Nanobody design against a HEAT repeat protein

The starting design was a 112-residue nanobody lying across a mostly helical face of a HEAT repeat domain-containing protein from Verrucomicrobiota. Every structure and outcome here came from a prediction, and nothing was measured in a lab.

Target sequence: MRISRQQKLWTAWGGCALLIAMLAIAYFSGHIQFMNPANALRSQAEPDRFDGLIYIANKGTEGRRWQYLVIQTLSNDPSPDIREMAVITLRELGKDAESMKCLRKCLATEKEAIVKEAIKDLLWQWQP

Starting nanobody: EVQLVESGGGLVQAGGSLRLSCVASGISFGSALIAWYRQPPGNERDWVATIMHDREYYADSVKGRFTVSRDNAKNTLYLQMNSLEPEDTATYYCWDMRRSIWGQGTLVTVSS

Predicted starting complex, target first:
């Protein structure tokens, strides 16, 4: 049983075309398929960590799958700008009991006034 | 009442430059955290740039070409757009991130 030269060529081109189409779809889907928020948030570069948070925030409620990363960032990130962005990101994920628990806990230990005010503002917005 | 008004959009040739303005009213601009977003025709809004206190953050697609800045005395955020490409065609919005308030948008069209 021999595959014709034409069939081998069609199979090779079909494989390449599929790969190219998948790469184009990933590219044009923006950062979703190539973005790894966990890696972005572990980066030593503050702009990378900001990009990770804005990526998650732009997902809205679909970004809740990364809520644990946002909570860890709010609790532990050395940069007040990144911690403030984490509060904004939690708001964009939507009102949630785990996020409210984190916000109340983090408010008690947060030292930077700008971050404290962001936490207070969000808790106030989310009160019944 | 908090309002954001964008201006400065228009038609420009590829390679050209535009400067967008976002004027905030009803808030102290020093307490505002405002981002630039854009919505290309038929697509969702994409983040472009943010200024937080003394730091500037940019989407990869605009780094080196766009510069965000602010003038607190005028309650105005600026987006300087250089080396414009047709892919930059979009309605540009400013967004008050703390209050979740959007401006009305200003259209930028970049012709080839």
């Amino acid at each position: 049983m021999r595959i014709s030269r034409q069939q081998k060529l069609w199979t090779a081109w079909g494989g390449c075309a599929l790969l190219i189409a998948m790469l184009a779809i990933a590219y044009f889907s923006g950062h979703i398929q190539f973005m790894n928020p966990a890696n972005a948030l572990r980066s030593q570069a503050e702009p990378d960590r900001f990009d990770g948070l804005i990526y998650i925030a732009n997902k809205g409620t679909e970004g809740r799958r990364w809520q644990y990363l946002v909570i860890q960032t709010l609790s532990n990130d050395p940069s007040p700008d990144i911690r403030e962005m984490a509060v904004i990101t939690l708001r964009e994920l939507g009102k949630d009991a785990e996020s409210m628990k984190c916000l109340r806990k983090c408010l008690a230990t947060e030292k930077e006034a700008i971050v404290k005010e962001a936490i207070k503002d969000l808790l106030w917005q989310w009160q019944p | 009442e908090v309002q954001l008004v964008e201006s400065g959009g228009g038609l420009v040739q590829a390679g050209g430059s535009l400067r967008l303005s976002c004027v905030a009213s009803g808030i102290s601009f020093g307490s505002a955290l405002i981002a630039w977003y854009r919505q290309p025709p038929g697509n969702e809004r994409d983040w472009v740039a943010t200024i937080m206190h003394d730091r500037e953050y940019y989407a990869d697609s605009v780094k080196g070409r766009f510069t965000v800045s602010r003038d607190n005395a005028k309650n105005t955020l600026y987006l300087q757009m250089n080396s414009l490409e047709p892919e930059d065609t979009a309605t540009y919005y400013c967004w008050d991130m703390r209050r979740s308030i959007w401006g009305q948008g200003t259209l930028v069209t970049v012709s080839s």

Residues are numbered sequentially along each chain, not by an antibody scheme. In the binder's CDR2, Thr50, Met52 and Tyr57 gathered around target Phe50, joined by framework Trp47. Binder Arg55 and Tyr57 made polar contacts with target Glu46, and binder His53 hydrogen-bonded to target Glu84. In CDR3, Met97 rested on target Met85 and Ile88, Arg98 formed a salt bridge with target Glu84, and both made backbone hydrogen bonds with target Arg91. Leu33 of CDR1 touched target Ile88, and framework Tyr37 hydrogen-bonded to target Asn58. Each design was made from the best one so far, called the parent.

1. With L33I and R98Y, the binder was expected to bind less tightly than the parent. Binder residue 33 moved its contact from target Ile88 to Glu84. The new Tyr98 lay against target Ile88 and Ala118 and hydrogen-bonded to Asp121, but the salt bridge to Glu84 was gone. Losing a positive charge in this acidic patch was a plausible cost, although the two changes were not separated.

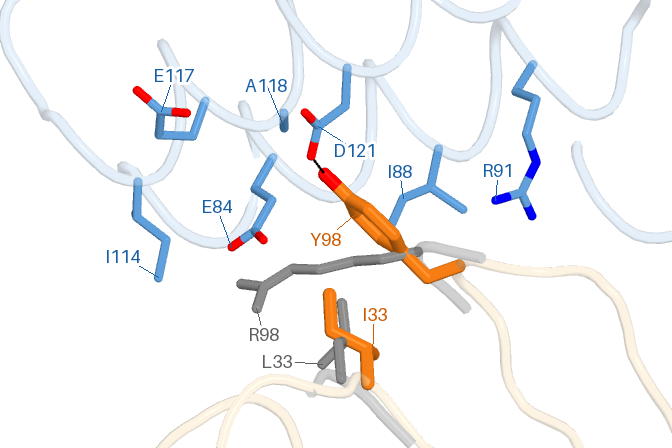
R98Y and L33I near target Glu84, Ile88 and Asp121, with old side chains in gray, new ones in orange and target residues in blue. Throughout, dashed lines are the polar contacts of just the one model drawn; a bond that most other predictions lack is treated as absent in the text.

2. In comparison to the parent, the binder carrying Y57F and R99H showed a large loss of predicted affinity. Phe57 kept the ring contacts with target Pro47 and Phe50 but had no hydroxyl to offer Glu46. Binder Arg99 had only grazed target Arg91, and histidine there made no lasting contact. The missing hydroxyl seemed the likelier cause, but R99H could have contributed.

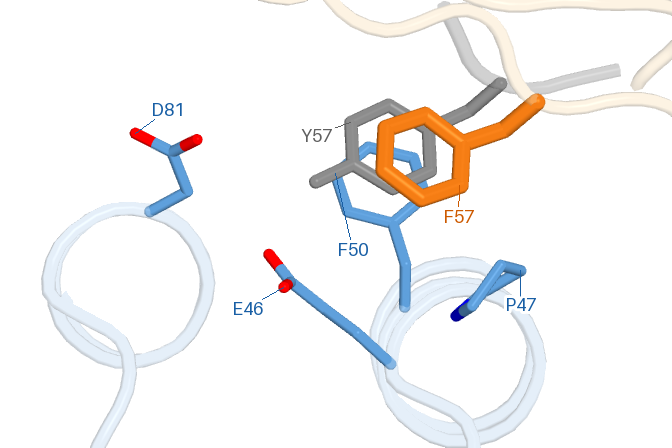
Y57F beside target Glu46, Pro47 and Phe50.

3. Relative to the parent, Y57M made the modelled interaction much weaker. Methionine touched target Phe50 and Asp51 but gave up Pro47 and the hydrogen bond to Glu46. The binder shifted, and its Tyr37 lost the hydrogen bond to target Asn58. A flexible, nonpolar side chain apparently could not replace a flat ring with a polar tip.

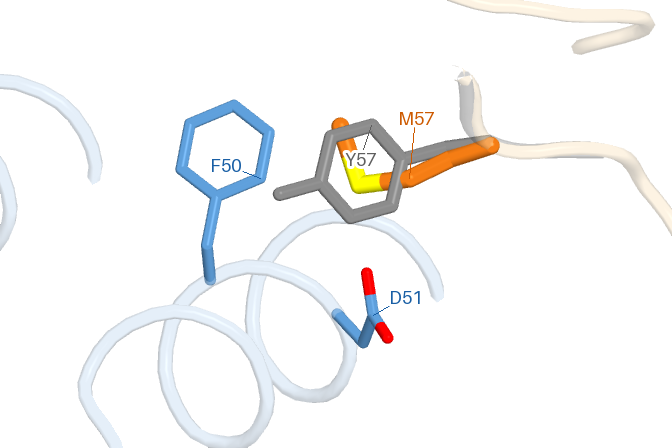
Y57M near target Phe50 and Asp51, with the old binder laid onto the new pose.

4. For M52F with R98E, predicted binding deteriorated sharply versus the parent. The binder could no longer be placed reliably, so no new contacts could be read. Its Met52 had fitted among target Phe50, Asp81 and Glu84, where a rigid ring might crowd, and Glu98 would put a negative charge where arginine had paired with target Glu84. Either change could have done the damage.

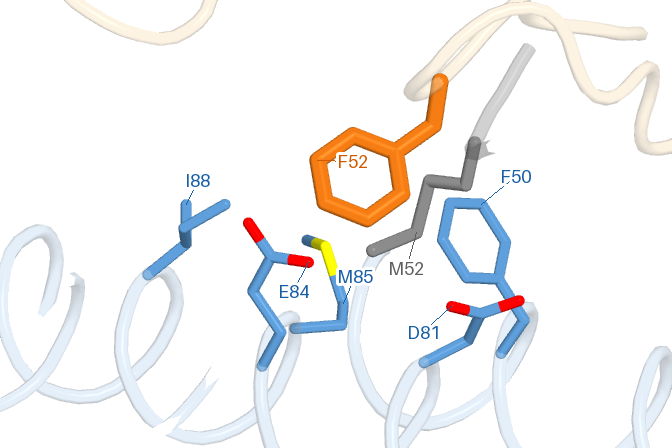
M52F with target Phe50, Asp81, Glu84 and Met85.

5. Our calculations indicated that L33D and R98Y strongly disfavored complex formation. Again, no trustworthy binding geometry emerged. Design 1 had also carried R98Y and suffered less, which pointed to aspartate at binder position 33 as the added burden. It probably fared poorly beside the target's nonpolar Ile88 and negative Glu84.

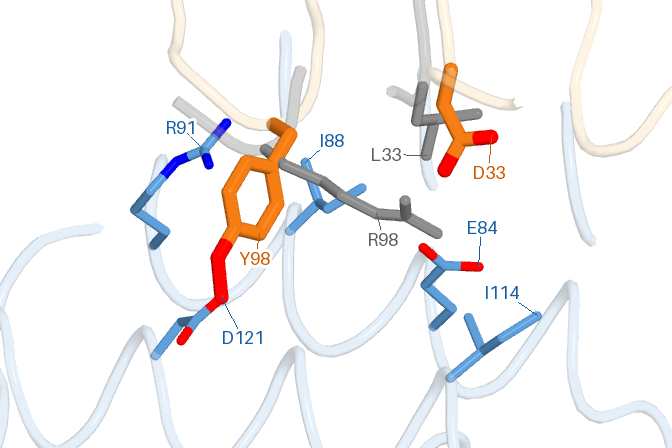
R98Y and L33D with target Glu84, Ile88 and Arg91.

6. Once T50I and Y57W were introduced, the nanobody became a weaker binder in the prediction. Ile50 reached target Ile54 as well as Phe50. Trp57 still covered target Pro47 and Phe50 but made no hydrogen bond to Glu46. Elsewhere, binder Arg98 gained a salt bridge to target Asp121, while binder Trp47 and Met97 lost target Phe50 and Ile88, respectively. The added bulk may have disturbed the neighboring fit.

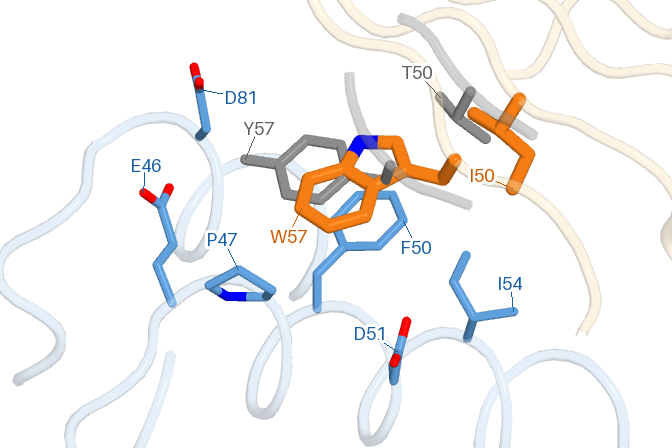
Y57W and T50I around target Glu46, Phe50 and Ile54.

7. With D54R, the binder was expected to bind more tightly. Its Asp54 had made no stable contact, whereas arginine lay against target Pro80 and Asp81, made a backbone hydrogen bond with Asp81 and formed a salt bridge with Glu112. Binder Arg55 also gained a backbone hydrogen bond to target Asp81. Reversing the charge likely let CDR2 settle against this acidic surface. This design became the parent.

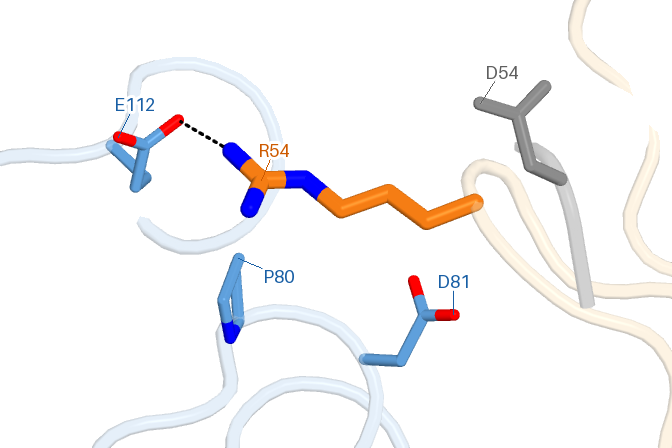
D54R beside target Pro80, Asp81 and Glu112.

8. In comparison to the new parent, the binder carrying Y57M showed a large loss of predicted affinity. Tyr57 had by now been hydrogen-bonding to both target Glu46 and Asp81, and methionine kept only the packing against Pro47 and Phe50. The binder shifted, and its Arg54 came away from target Asp81. The improved loop evidently still depended on the tyrosine.

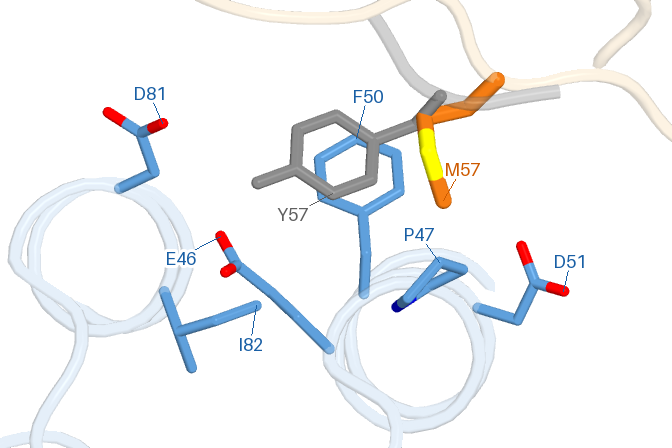
Y57M among target Glu46, Pro47, Phe50 and Asp81.

9. Relative to the parent, G30K made the computed interaction neither stronger nor weaker. Neither glycine nor lysine at this CDR1 position held any contact with the target, which fitted the outcome. The parent stayed as it was.

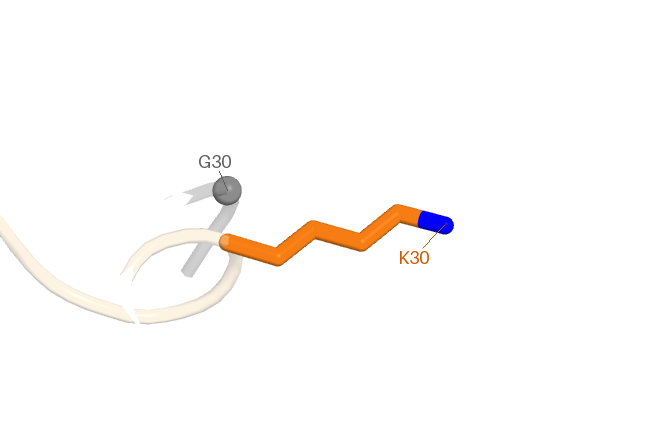
G30K, with no target residue close enough to be drawn.

10. For G30K with S100N, predicted binding improved over the parent. Lys30 again stayed clear of the target. In CDR3, Ser100 had only brushed target Arg91 and Glu92, whereas the larger asparagine rested against Arg91. Since G30K alone had been neutral, S100N probably supplied the gain, though the two might have cooperated. Both changes were carried forward.

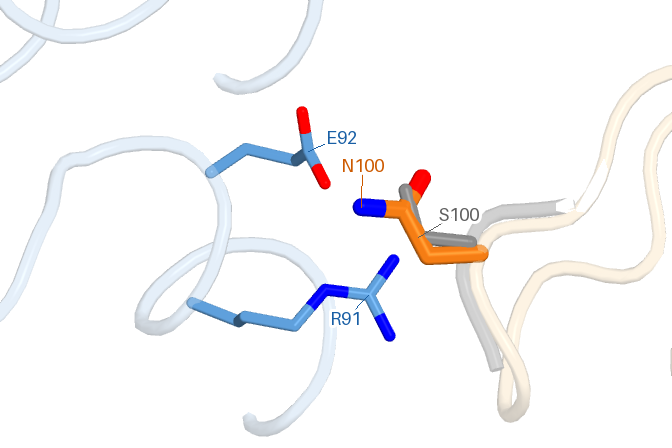
S100N beside target Arg91 and Glu92.

11. Our calculations indicated that H53R and R54D strongly disfavored complex formation. Arg53 formed a salt bridge with target Asp81 but gave up the histidine's contacts with Glu84 and Ile114. Asp54 lost the contacts with target Pro80 and Asp81, and binder Arg55 lost its backbone hydrogen bond to the latter. An arginine one position earlier thus did not seem to make up for restoring the acid.

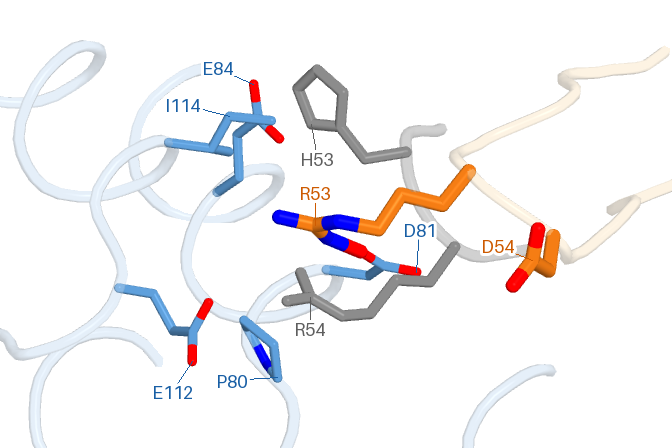
H53R and R54D near target Pro80, Asp81, Glu84 and Ile114.

12. Once L33A and I34L were introduced, the nanobody became a tighter binder in the prediction. In CDR1, Ala33 only skimmed target Glu84 and Ile88, and residue 34 had no lasting contact before or after. Binder Arg98 now packed against those same two target residues, although binder His53 lost its hydrogen bond to target Glu84. The smaller alanine may have made room for the arginine, but an internal effect of Leu34 could not be excluded. Both changes joined the parent.

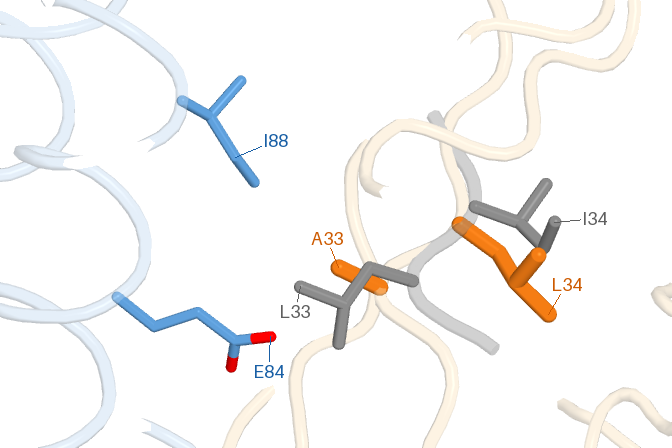
L33A and I34L near target Glu84 and Ile88.

13. With T50I and R98K, the binder was expected to bind less tightly. Ile50 again added a contact with target Ile54. Arg98 had bridged target Glu84 and Asp121 while lying on Ile88 and Ala118; lysine paired with Glu117 instead and kept only the backbone bond to Arg91. Arginine's broad, flat guanidinium group may matter beyond its charge, though T50I, present in design 6 too, could share the blame.

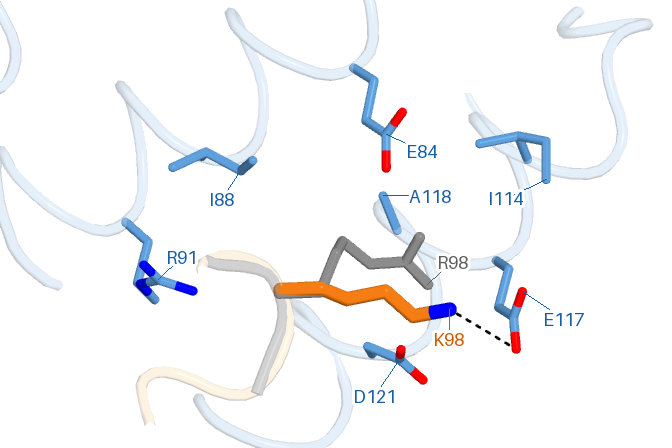
R98K among target Glu84, Ile88, Glu117 and Asp121.

14. In comparison to the parent, the binder carrying R55H and Y57P showed a large loss of predicted affinity. It adopted a different pose, in which His55 touched target Phe34 and the salt bridge to Glu46 was gone. Pro57 kept none of the tyrosine's contacts. Both CDR2 links to target Glu46 had been removed together, and proline may also have distorted the backbone.

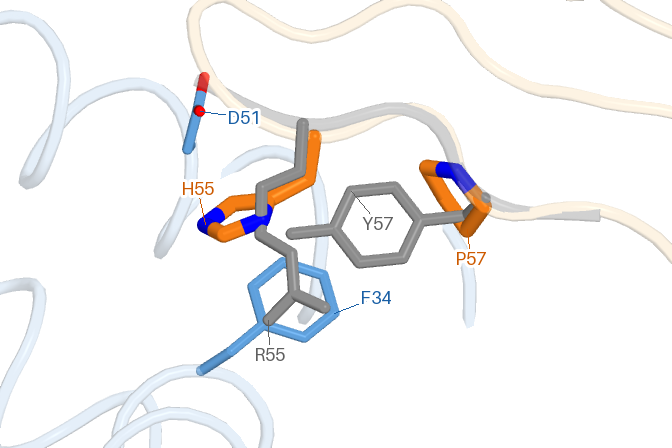
R55H and Y57P with target Phe34 and Asp51, the old binder overlaid on the new pose.

15. Relative to the parent, Y57G made the modelled interaction much weaker. Glycine scarcely reached target Phe50, and the hydrogen bonds to Glu46 and Asp81 vanished. Binder Trp47 also lost target Phe50, suggesting that the tyrosine helped organize the surrounding aromatic cluster.

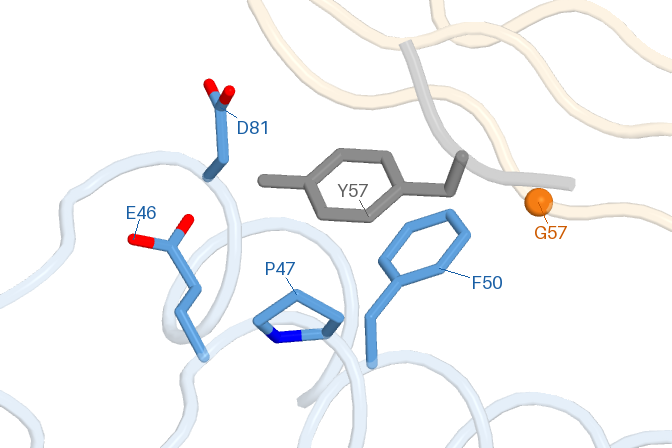
Y57G beside target Glu46, Pro47, Phe50 and Asp81.

16. For S31G with Y57A, predicted binding deteriorated sharply versus the parent. Binder residue 31 only grazed target Ile114 in either form. Ala57 retained just the contact with target Phe50, and the binder shifted, taking its His53 off target Ile114 and its Arg54 off target Pro80. Given the single changes at position 57, loss of the tyrosine was the likelier cause.

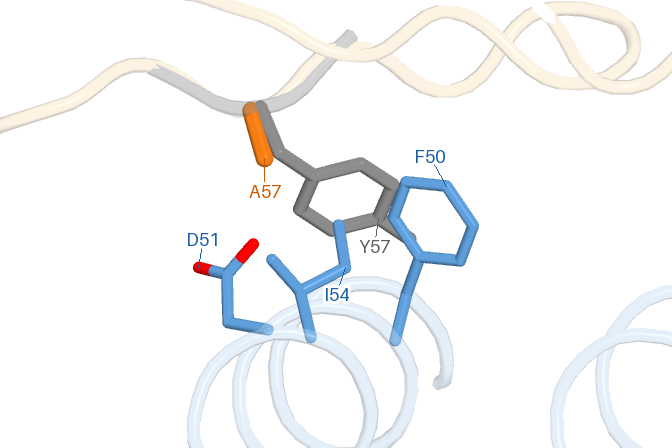
Y57A near target Phe50, Asp51 and Ile54, with the old binder laid onto the new pose.

The best overall was design 12, carrying G30K, L33A, I34L, D54R and S100N. It was predicted to bind far better than the starting nanobody, and its interface was modelled with confidence.

Final nanobody: EVQLVESGGGLVQAGGSLRLSCVASGISFKSAALAWYRQPPGNERDWVATIMHRREYYADSVKGRFTVSRDNAKNTLYLQMNSLEPEDTATYYCWDMRRNIWGQGTLVTVSS

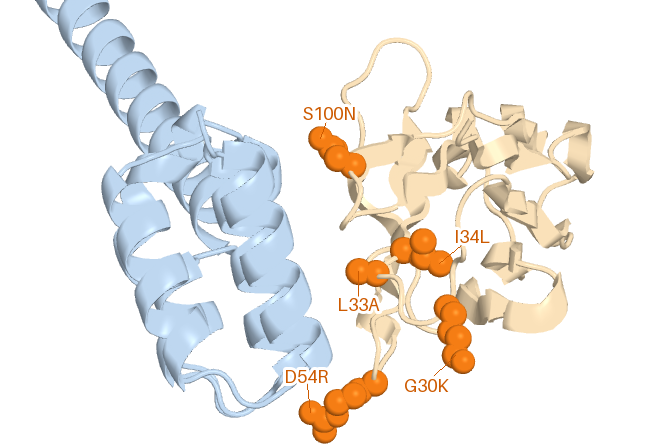
The whole final complex, with the target in pale blue, the binder in pale orange and side chains that differ from the start as orange spheres.

Against this target, the predictions favored a binder that surrounded target Phe50 with aromatic and nonpolar groups and met the nearby acids with arginines. Binder Tyr57 was the clearest requirement, with its ring on target Pro47 and Phe50 and hydrogen bonds to Glu46 and Asp81. Binder Trp47, Thr50 and Met52 completed that cluster. The binder's Arg54 lay on target Pro80 and Asp81, its Arg55 paired with target Glu46, and its Arg98 spanned target Glu84 and Asp121. Asparagine at binder position 100 was favored against target Arg91, as was a small Ala33 together with Leu34.

The predictions argued against any tested replacement of binder Tyr57, and against acidic side chains at binder positions 33, 54 and 98. Designs with lysine or tyrosine at 98, or larger side chains at 50, 52 or 53, also fared worse, although those changes were only ever tested alongside another.